Substitutions in a minibinder against a bacteriocin-protection protein

The target, a bacteriocin-protection protein from the Bacteroidota/Chlorobiota group: MDNEVQSFTPSNRKDWRKWLEVNHAKEDAIWLIIHKKNAPTPNINWSDAVDEALCFGWIDSVKRSIDPERYKQYFSKRKANSTWSKINKEKIVQLEKSGLLTESGLKSIEIGKQNGSWNLLDSVEKLEIPMDLEKELGLRTESKDYFLSLSKSVRKAMLQWVVLAKRPETRQKRIQEIAERASQKQKPKQF

The starting binder: MTELEKAFEKLKQDFYKRSDGNGKETAVIIFLKYHDEFKKKGFTDAELDEIYEMMEEEFDDPQ

Predicted structure:
């Protein structure tokens, strides 16, 4: 991956939306420069920036401080297996009502619903064991009992680790590691 | 600063030392890495659940 991702400081929300209108299809990512709440001249808030990104099938991720008054937020095209946070799904409901989603935004939602990523984090929050993990836990003596004996946060983190795997092969390796280590009453080696 | 807040600050510092494009996965891995250390220091499961919630708020929540 290139380290040459550009930075952009929008003047306001409209300026960010205009950048996305022009660039969302031809660029892969941008560092959006956002003025912190304590800055004398705010340019855009994070929530509005995410709203506009969602309209074009883009997503925020890591943020990094620049100085006491500014930080940068990474925005990129949403990948097909990207997860959907509760906050982003709530924003989608409002953006759909307002008619602000573009064709690219609507396609990203459709892809997430069709491939199951739309609901993955909901299941993690409920501590629901996905069928592929449950099957593997069931194949090994005492593995499911061990997994269920773990605390809420450890179970949630392991489920999230499974869900966040981008490739099917990686997901399967993580599931098998959890189930095999659970039969030995141990956590995965990666922890 | 409470002991809980000190533990979270340790996680937060480790998270911010790393450069990556997937902050959610990194946070999960870091939490699981420190979990046993914090248990040895005497944190309860409930306190560790609270640290996980603080992590989610720090790395997933809107401003």
């Amino acid at each position: 991956m290139d380290n040459e991702v550009q930075s952009f400081t929008p003047s306001n929300r409209k300026d960010w939306r205009k950048w996305l209108e022009v660039n969302h299809a031809k660029e892969d990512a941008i560092w959006l420069i956002i003025h912190k709440k304590n800055a004398p001249t705010p340019n855009i808030n994070w929530s509005d920036a995410v709203d506009e990104a969602l309209c074009f099938g883009w997503i925020d991720s890591v943020k990094r401080s620049i100085d006491p008054e500014r930080y940068k937020q990474y925005f990129s095209k949403r990948k097909a297996n990207s997860t959907w946070s509760k906050i982003n799904k709530e924003k989608i409901v409002q953006l759909e009502k307002s008619g602000l989603l573009t064709e690219s935004g609507l396609k990203s939602i459709e892809i997430g619903k069709q491939n199951g990523s739309w609901n993955l984090l909901d299941s993690v929050e409920k501590l629901e064991i996905p069928m592929d993990l449950e099957k593997e836990l069931g194949l090994r003596t005492e593995s499911k009992d061990y997994f269920l004996s773990l605390s809420k946060s450890v179970r949630k983190a392991m489920l999230q680790w499974v869900v966040l795997a981008k490739r099917p092969e990686t997901r399967q390796k993580r599931i098998q590691e959890i189930a095999e280590r659970a039969s030995q009453k141990q956590k995965p080696k990666q922890f | 600063m409470t002991e809980l807040e000190k533990a979270f600050e340790k996680l937060k510092q480790d998270f911010y030392k790393r450069s990556d494009g997937n902050g959610k996965e990194t946070a999960v891995i870091i939490f699981l890495k420190y979990h046993d250390e914090f248990k040895k220091k005497g944190f309860t499961d409930a306190e560790l659940d609270e640290i996980y919630e603080m992590m989610e708020e720090e790395f997933d929540d809107p401003q």

All structures, and all judgments of whether a substitution strengthened, weakened or preserved binding, were computed rather than measured.

1. D49T, in helix 3 of the binder, was expected to lower affinity for the target. D49 had hydrogen-bonded to target S153, including its backbone; with threonine, the binder could not be placed reliably. A short, neutral side chain probably could not replace the carboxylate as an acceptor. The starting design remained the template, the best design so far.

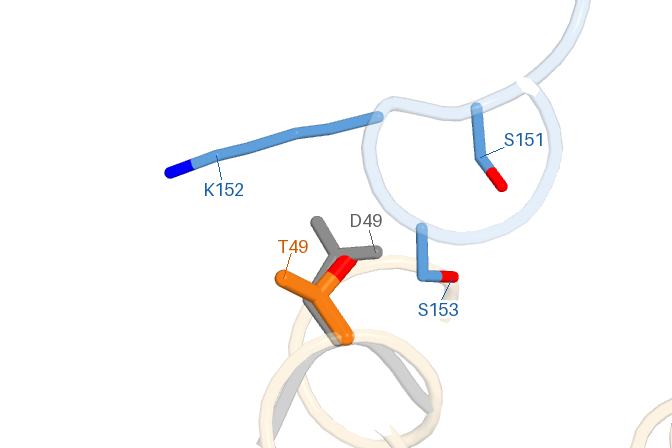
D49T overlaid on the template's pose near target S151, K152 and S153, with the old side chain gray, the new one orange and target residues blue. Each close-up shows one of several predicted models, with close polar atoms joined by dashes; a bond that most other predictions lack is treated as absent in the text.

2. Introducing E56P into helix 3 was predicted to weaken binding. E56 had formed a salt bridge with target K156, despite lying near the like-charged E125. Proline made no lasting contact and, lacking a backbone NH, may have strained the helix. The binder shifted, its E53 pairing with target K156 and its Y16 meeting target V62, but this apparently did not compensate.

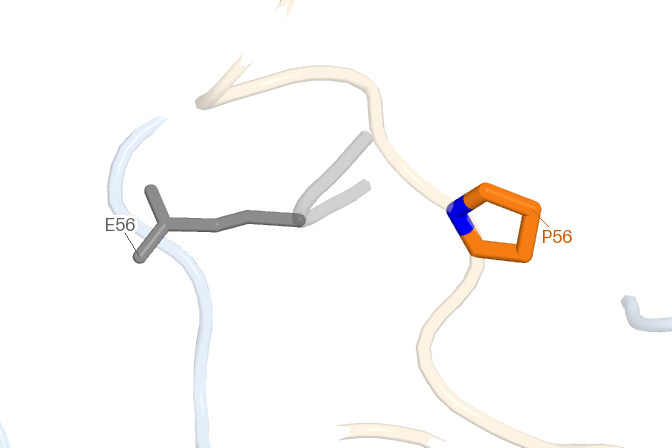
E56P, with the old binder overlaid on the new pose and no target residue near enough to draw.

3. Following D36E, Y52W and E53D, the modelled complex showed impaired binding. Binder E36 kept the salt bridge to target K187, and position 53 had no stable partner before or after. W52 still lay against target S153 and A157 but lacked tyrosine's hydrogen bond to Q160, while binder E56 lost its bridge to target K156. These polar losses may have outweighed new packing elsewhere, though no substitution was isolated.

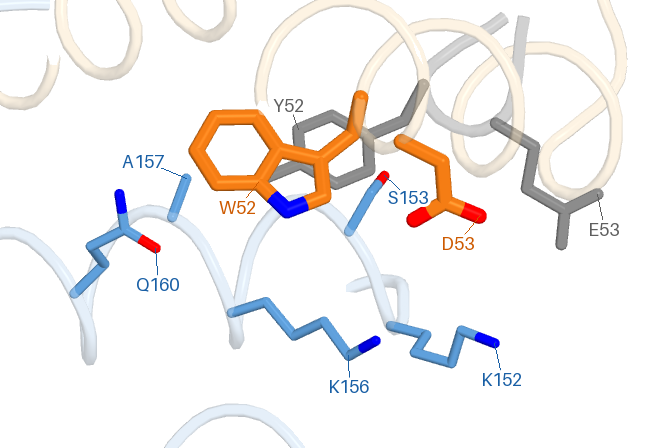
Y52W and E53D beside target K152, S153, K156, A157 and Q160.

4. The predicted interface with L32F, H35M and Q63E was far worse than the template's. In helix 2, L32 had nestled among target V154, A157 and F191, with H35 also against V154; the binder's terminal Q63 had touched target W46. The variant had no dependable placement. Phenylalanine may have crowded the leucine's site, but the other substitutions could share the blame.

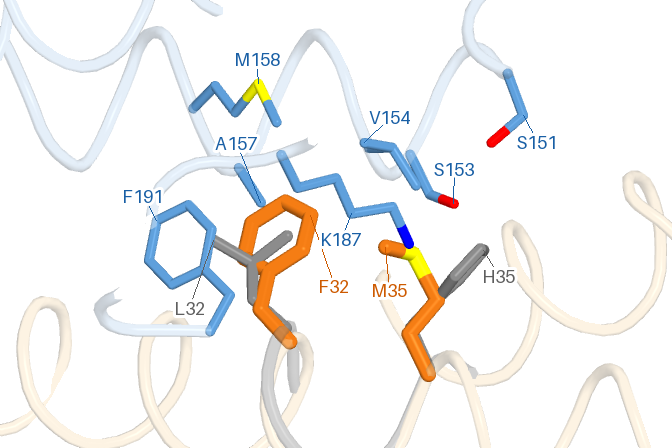
L32F and H35M overlaid on the template's pose near target V154, A157, M158 and F191.

5. In the model, the S19W variant engaged the target about as strongly as the template did. This loop serine had only grazed target R64, whereas tryptophan rested on target V62. The added hydrophobic contact was perhaps too exposed to matter, and it was not carried forward.

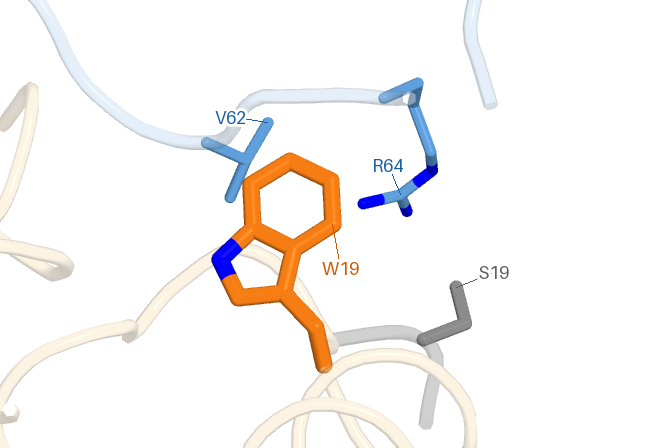
S19W near target V62 and R64, with the old binder overlaid on the new pose.

6. Together, L32V, E56W and D60W made predicted binding worse. The smaller V32 touched target K187 and F191 but no longer reached V154 or A157. W56 traded the salt bridge with target K156 for packing against Q160, which the binder's W60 only brushed. Poorer filling of the hydrophobic patch and the lost charge pair were both plausible causes.

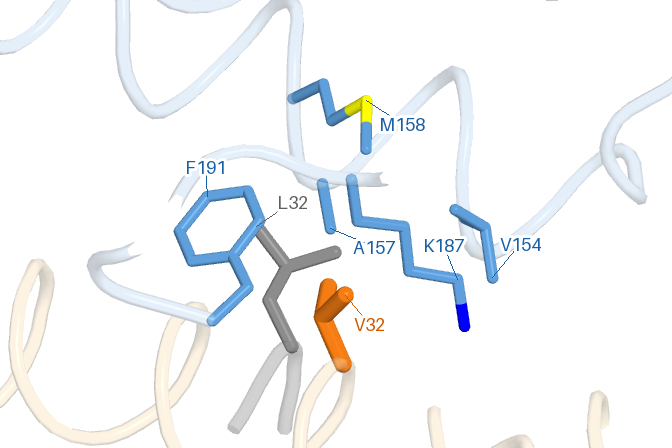
L32V among target V154, A157, M158, K187 and F191.

7. L32F, D49K and P62I in the binder were expected to lower affinity sharply. No trustworthy pose emerged, so only the old contacts offered clues. Lysine removed the acceptor for target S153, phenylalanine enlarged the side chain facing target V154, A157 and F191, and isoleucine replaced a tail proline that had touched target W46. The loss agreed with round 1 on the value of aspartate, without isolating it.

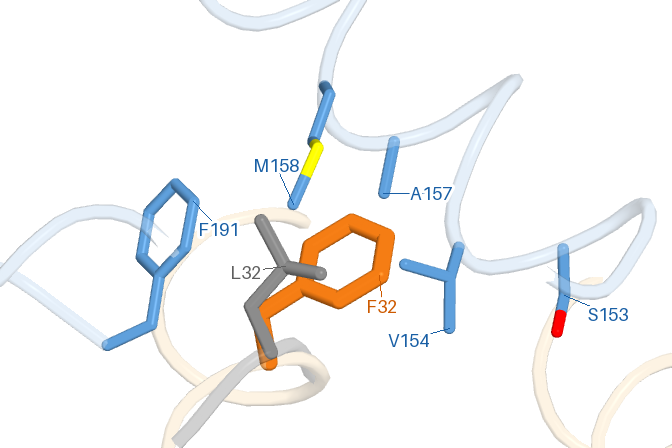
L32F overlaid on the template's pose near target V154, A157, M158 and F191.

8. Introducing E25D, F31V and Y52I was predicted to weaken binding greatly. E25 had formed a salt bridge with target R174, while the rings of F31 and Y52 had both covered target S153. All three side chains became smaller, and the binder could not be positioned with confidence. Lost reach and aromatic surface probably contributed.

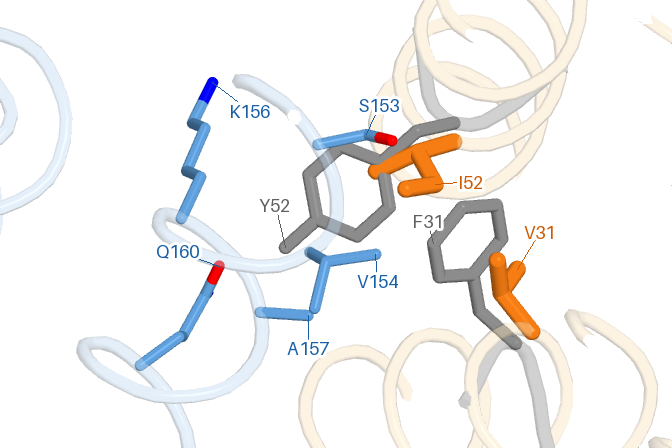
Y52I and F31V overlaid on the template's pose near target S153, K156, A157 and Q160.

9. Following I29W alone, the computed complex showed severely impaired binding and no reliable pose. I29, in helix 2, had made only glancing contact with target W161. The much larger indole probably did not fit between the helix and the target, suggesting that a light contact need not mean spare room.

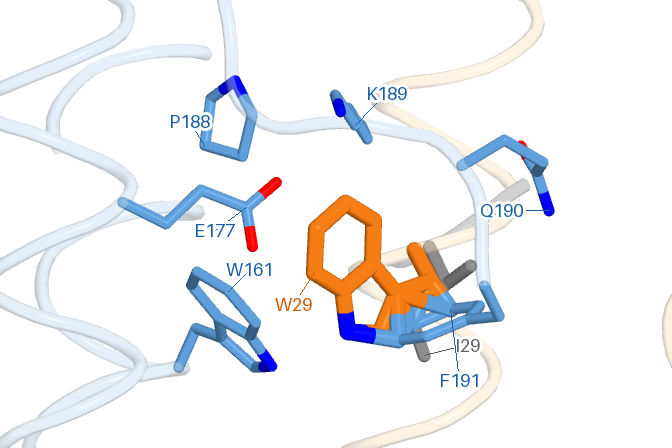
I29W near target W161, E177, P188 and F191.

10. The modelled interface with F31I, L32K and L48Q was far worse than the template's, and its geometry was uncertain. F31 had leaned on target S153, which L48 in helix 3 had just skimmed. Lysine at binder position 32 would have brought a charge to the nonpolar patch of target V154, A157 and F191, a likely cost that could not be separated from the others.

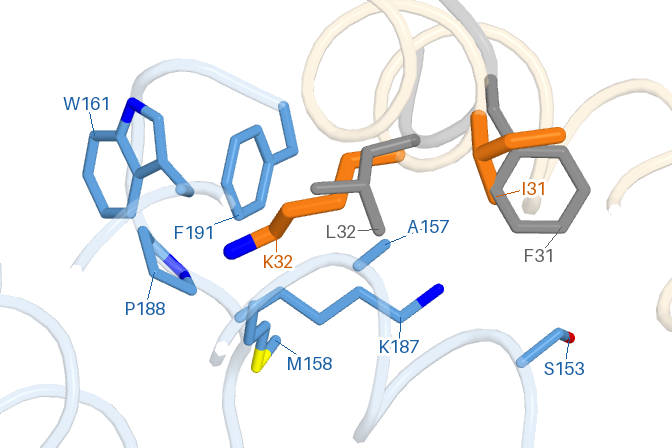
L32K and F31I overlaid on the template's pose near target S153, A157, K187 and F191.

11. The G21N variant was predicted to engage the target about as strongly as the template. Neither glycine nor asparagine held a contact with the target from this loop position, which probably explained the tolerance. Glycine was retained.

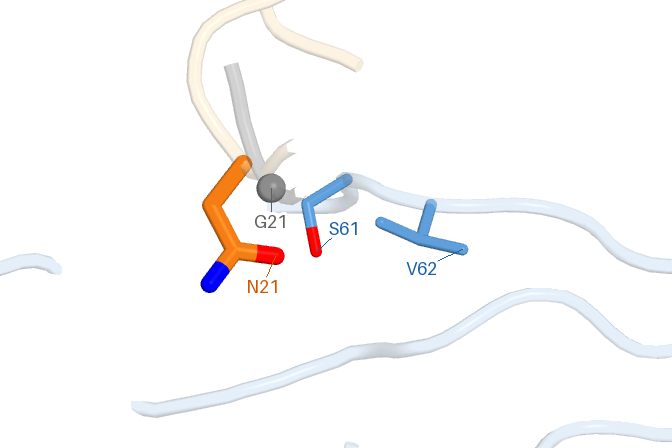
G21N near target S61 and V62.

12. L32F, L48H and D61I made computed binding much worse, leaving no credible pose. Binder L48 and D61 had only lightly touched target S153 and W46, respectively, whereas L32 had sat in the hydrophobic patch. As in rounds 4 and 7, a large loss accompanied L32F, which implicated the bulky ring, although it was never tested alone.

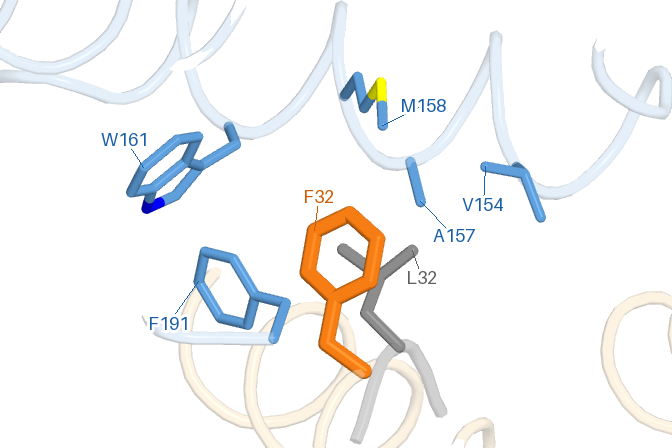
L32F among target V154, A157, M158, W161 and F191.

13. K24L, in helix 2 of the binder, was expected to raise affinity. Lysine had merely brushed target T83, S85 and L164; leucine settled against L164, and binder E56 gained a hydrogen bond to target Q160. A nonpolar side chain probably suited the target leucine better, covering it without the cost of burying a charge. This variant became the template.

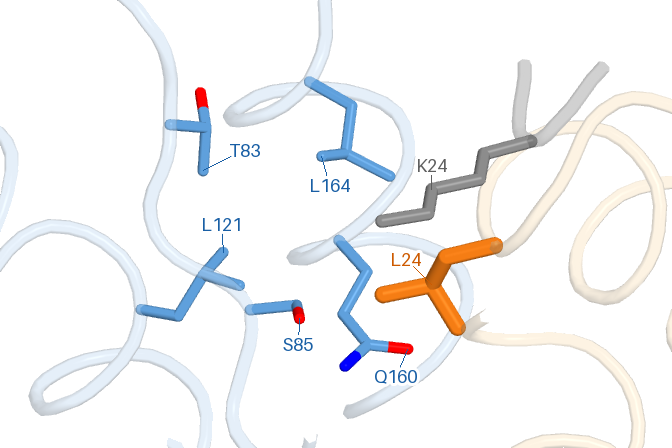
K24L near target T83, S85, L121, Q160 and L164.

14. Introducing E25L, D60G and P62R was predicted to strengthen binding further. L25 gave up the salt bridge to target R174, kept contact with L164 and added W161. In the tail, G60 lost aspartate's hydrogen bond to target S85 and its contact with I87. However, R62 hydrogen-bonded to the backbone of target S61, and binder D61 gained a salt bridge to target R78 and a hydrogen bond to N88. Broader hydrophobic packing, a rearranged tail or both could have explained the gain. All three substitutions entered the template.

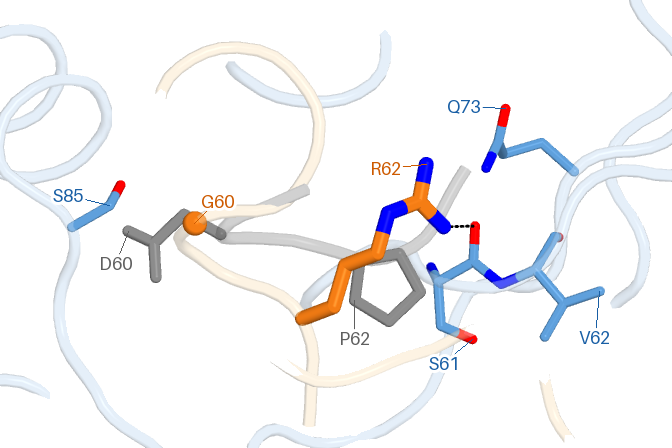
P62R and D60G near target S61, V62, Q73 and S85, with the old binder overlaid on the new pose.

15. Following V28A in helix 2, the modelled complex showed essentially unchanged binding. Valine had touched target A157, Q160 and W161; alanine reached only A157. Binder L24 also lost packing, and D61 its salt bridge. New contacts from binder I29, L32 and R62 to target W161, M158 and V62, respectively, may have compensated. The template kept valine.

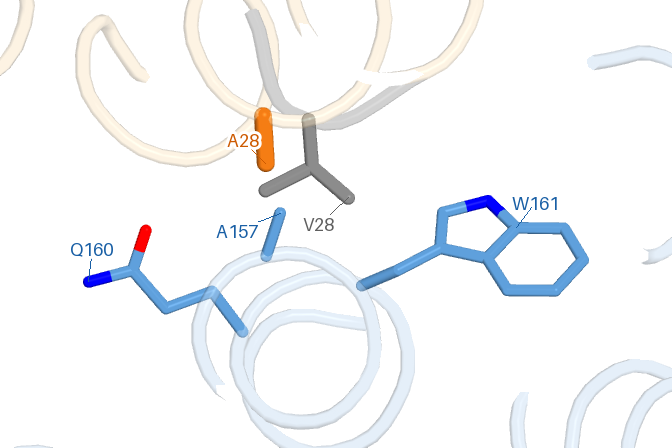
V28A beside target A157, Q160 and W161.

The best design overall came from round 14, carried K24L, E25L, D60G and P62R, and was predicted to bind far better than the start, with a confidently modelled interface.

Its sequence: MTELEKAFEKLKQDFYKRSDGNGLLTAVIIFLKYHDEFKKKGFTDAELDEIYEMMEEEFGDRQ

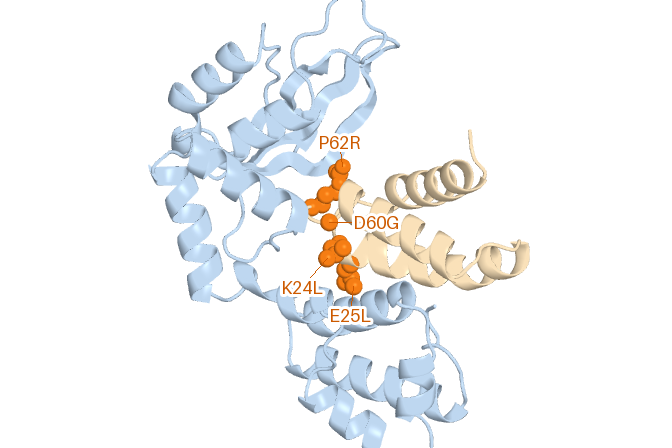
The whole final complex, with the target pale blue, the binder pale orange and side chains that differ from the start as orange spheres.

Against this target, the predictions favored a nonpolar face on binder helix 2. Leucine at 24 covered target L121 and L164, and was the only gain traced to a single substitution. Leucine at 25 met target W161 and L164, and leucine at 32 fitted among target V154, A157 and F191. Binder F31 and H35 flanked this patch, D36 paired with target K187, and position 28 accepted valine or alanine.

On helix 3, they favored specific polar partners: aspartate at 49 for target S153, tyrosine at 52 for target Q160, and glutamate at 56 for target K156, though the evidence for tyrosine came only from combined substitutions. The favored tail, likewise tested only in combination, had glycine at 60 and polar residues at 61 to 63 that reached target R78, N88 and nearby backbone.

The predictions argued against tryptophan at binder position 29, threonine at 49 and proline at 56, and, less directly, against larger, smaller or charged replacements for L32. The loop substitutions tried at 19 and 21 offered no predicted benefit.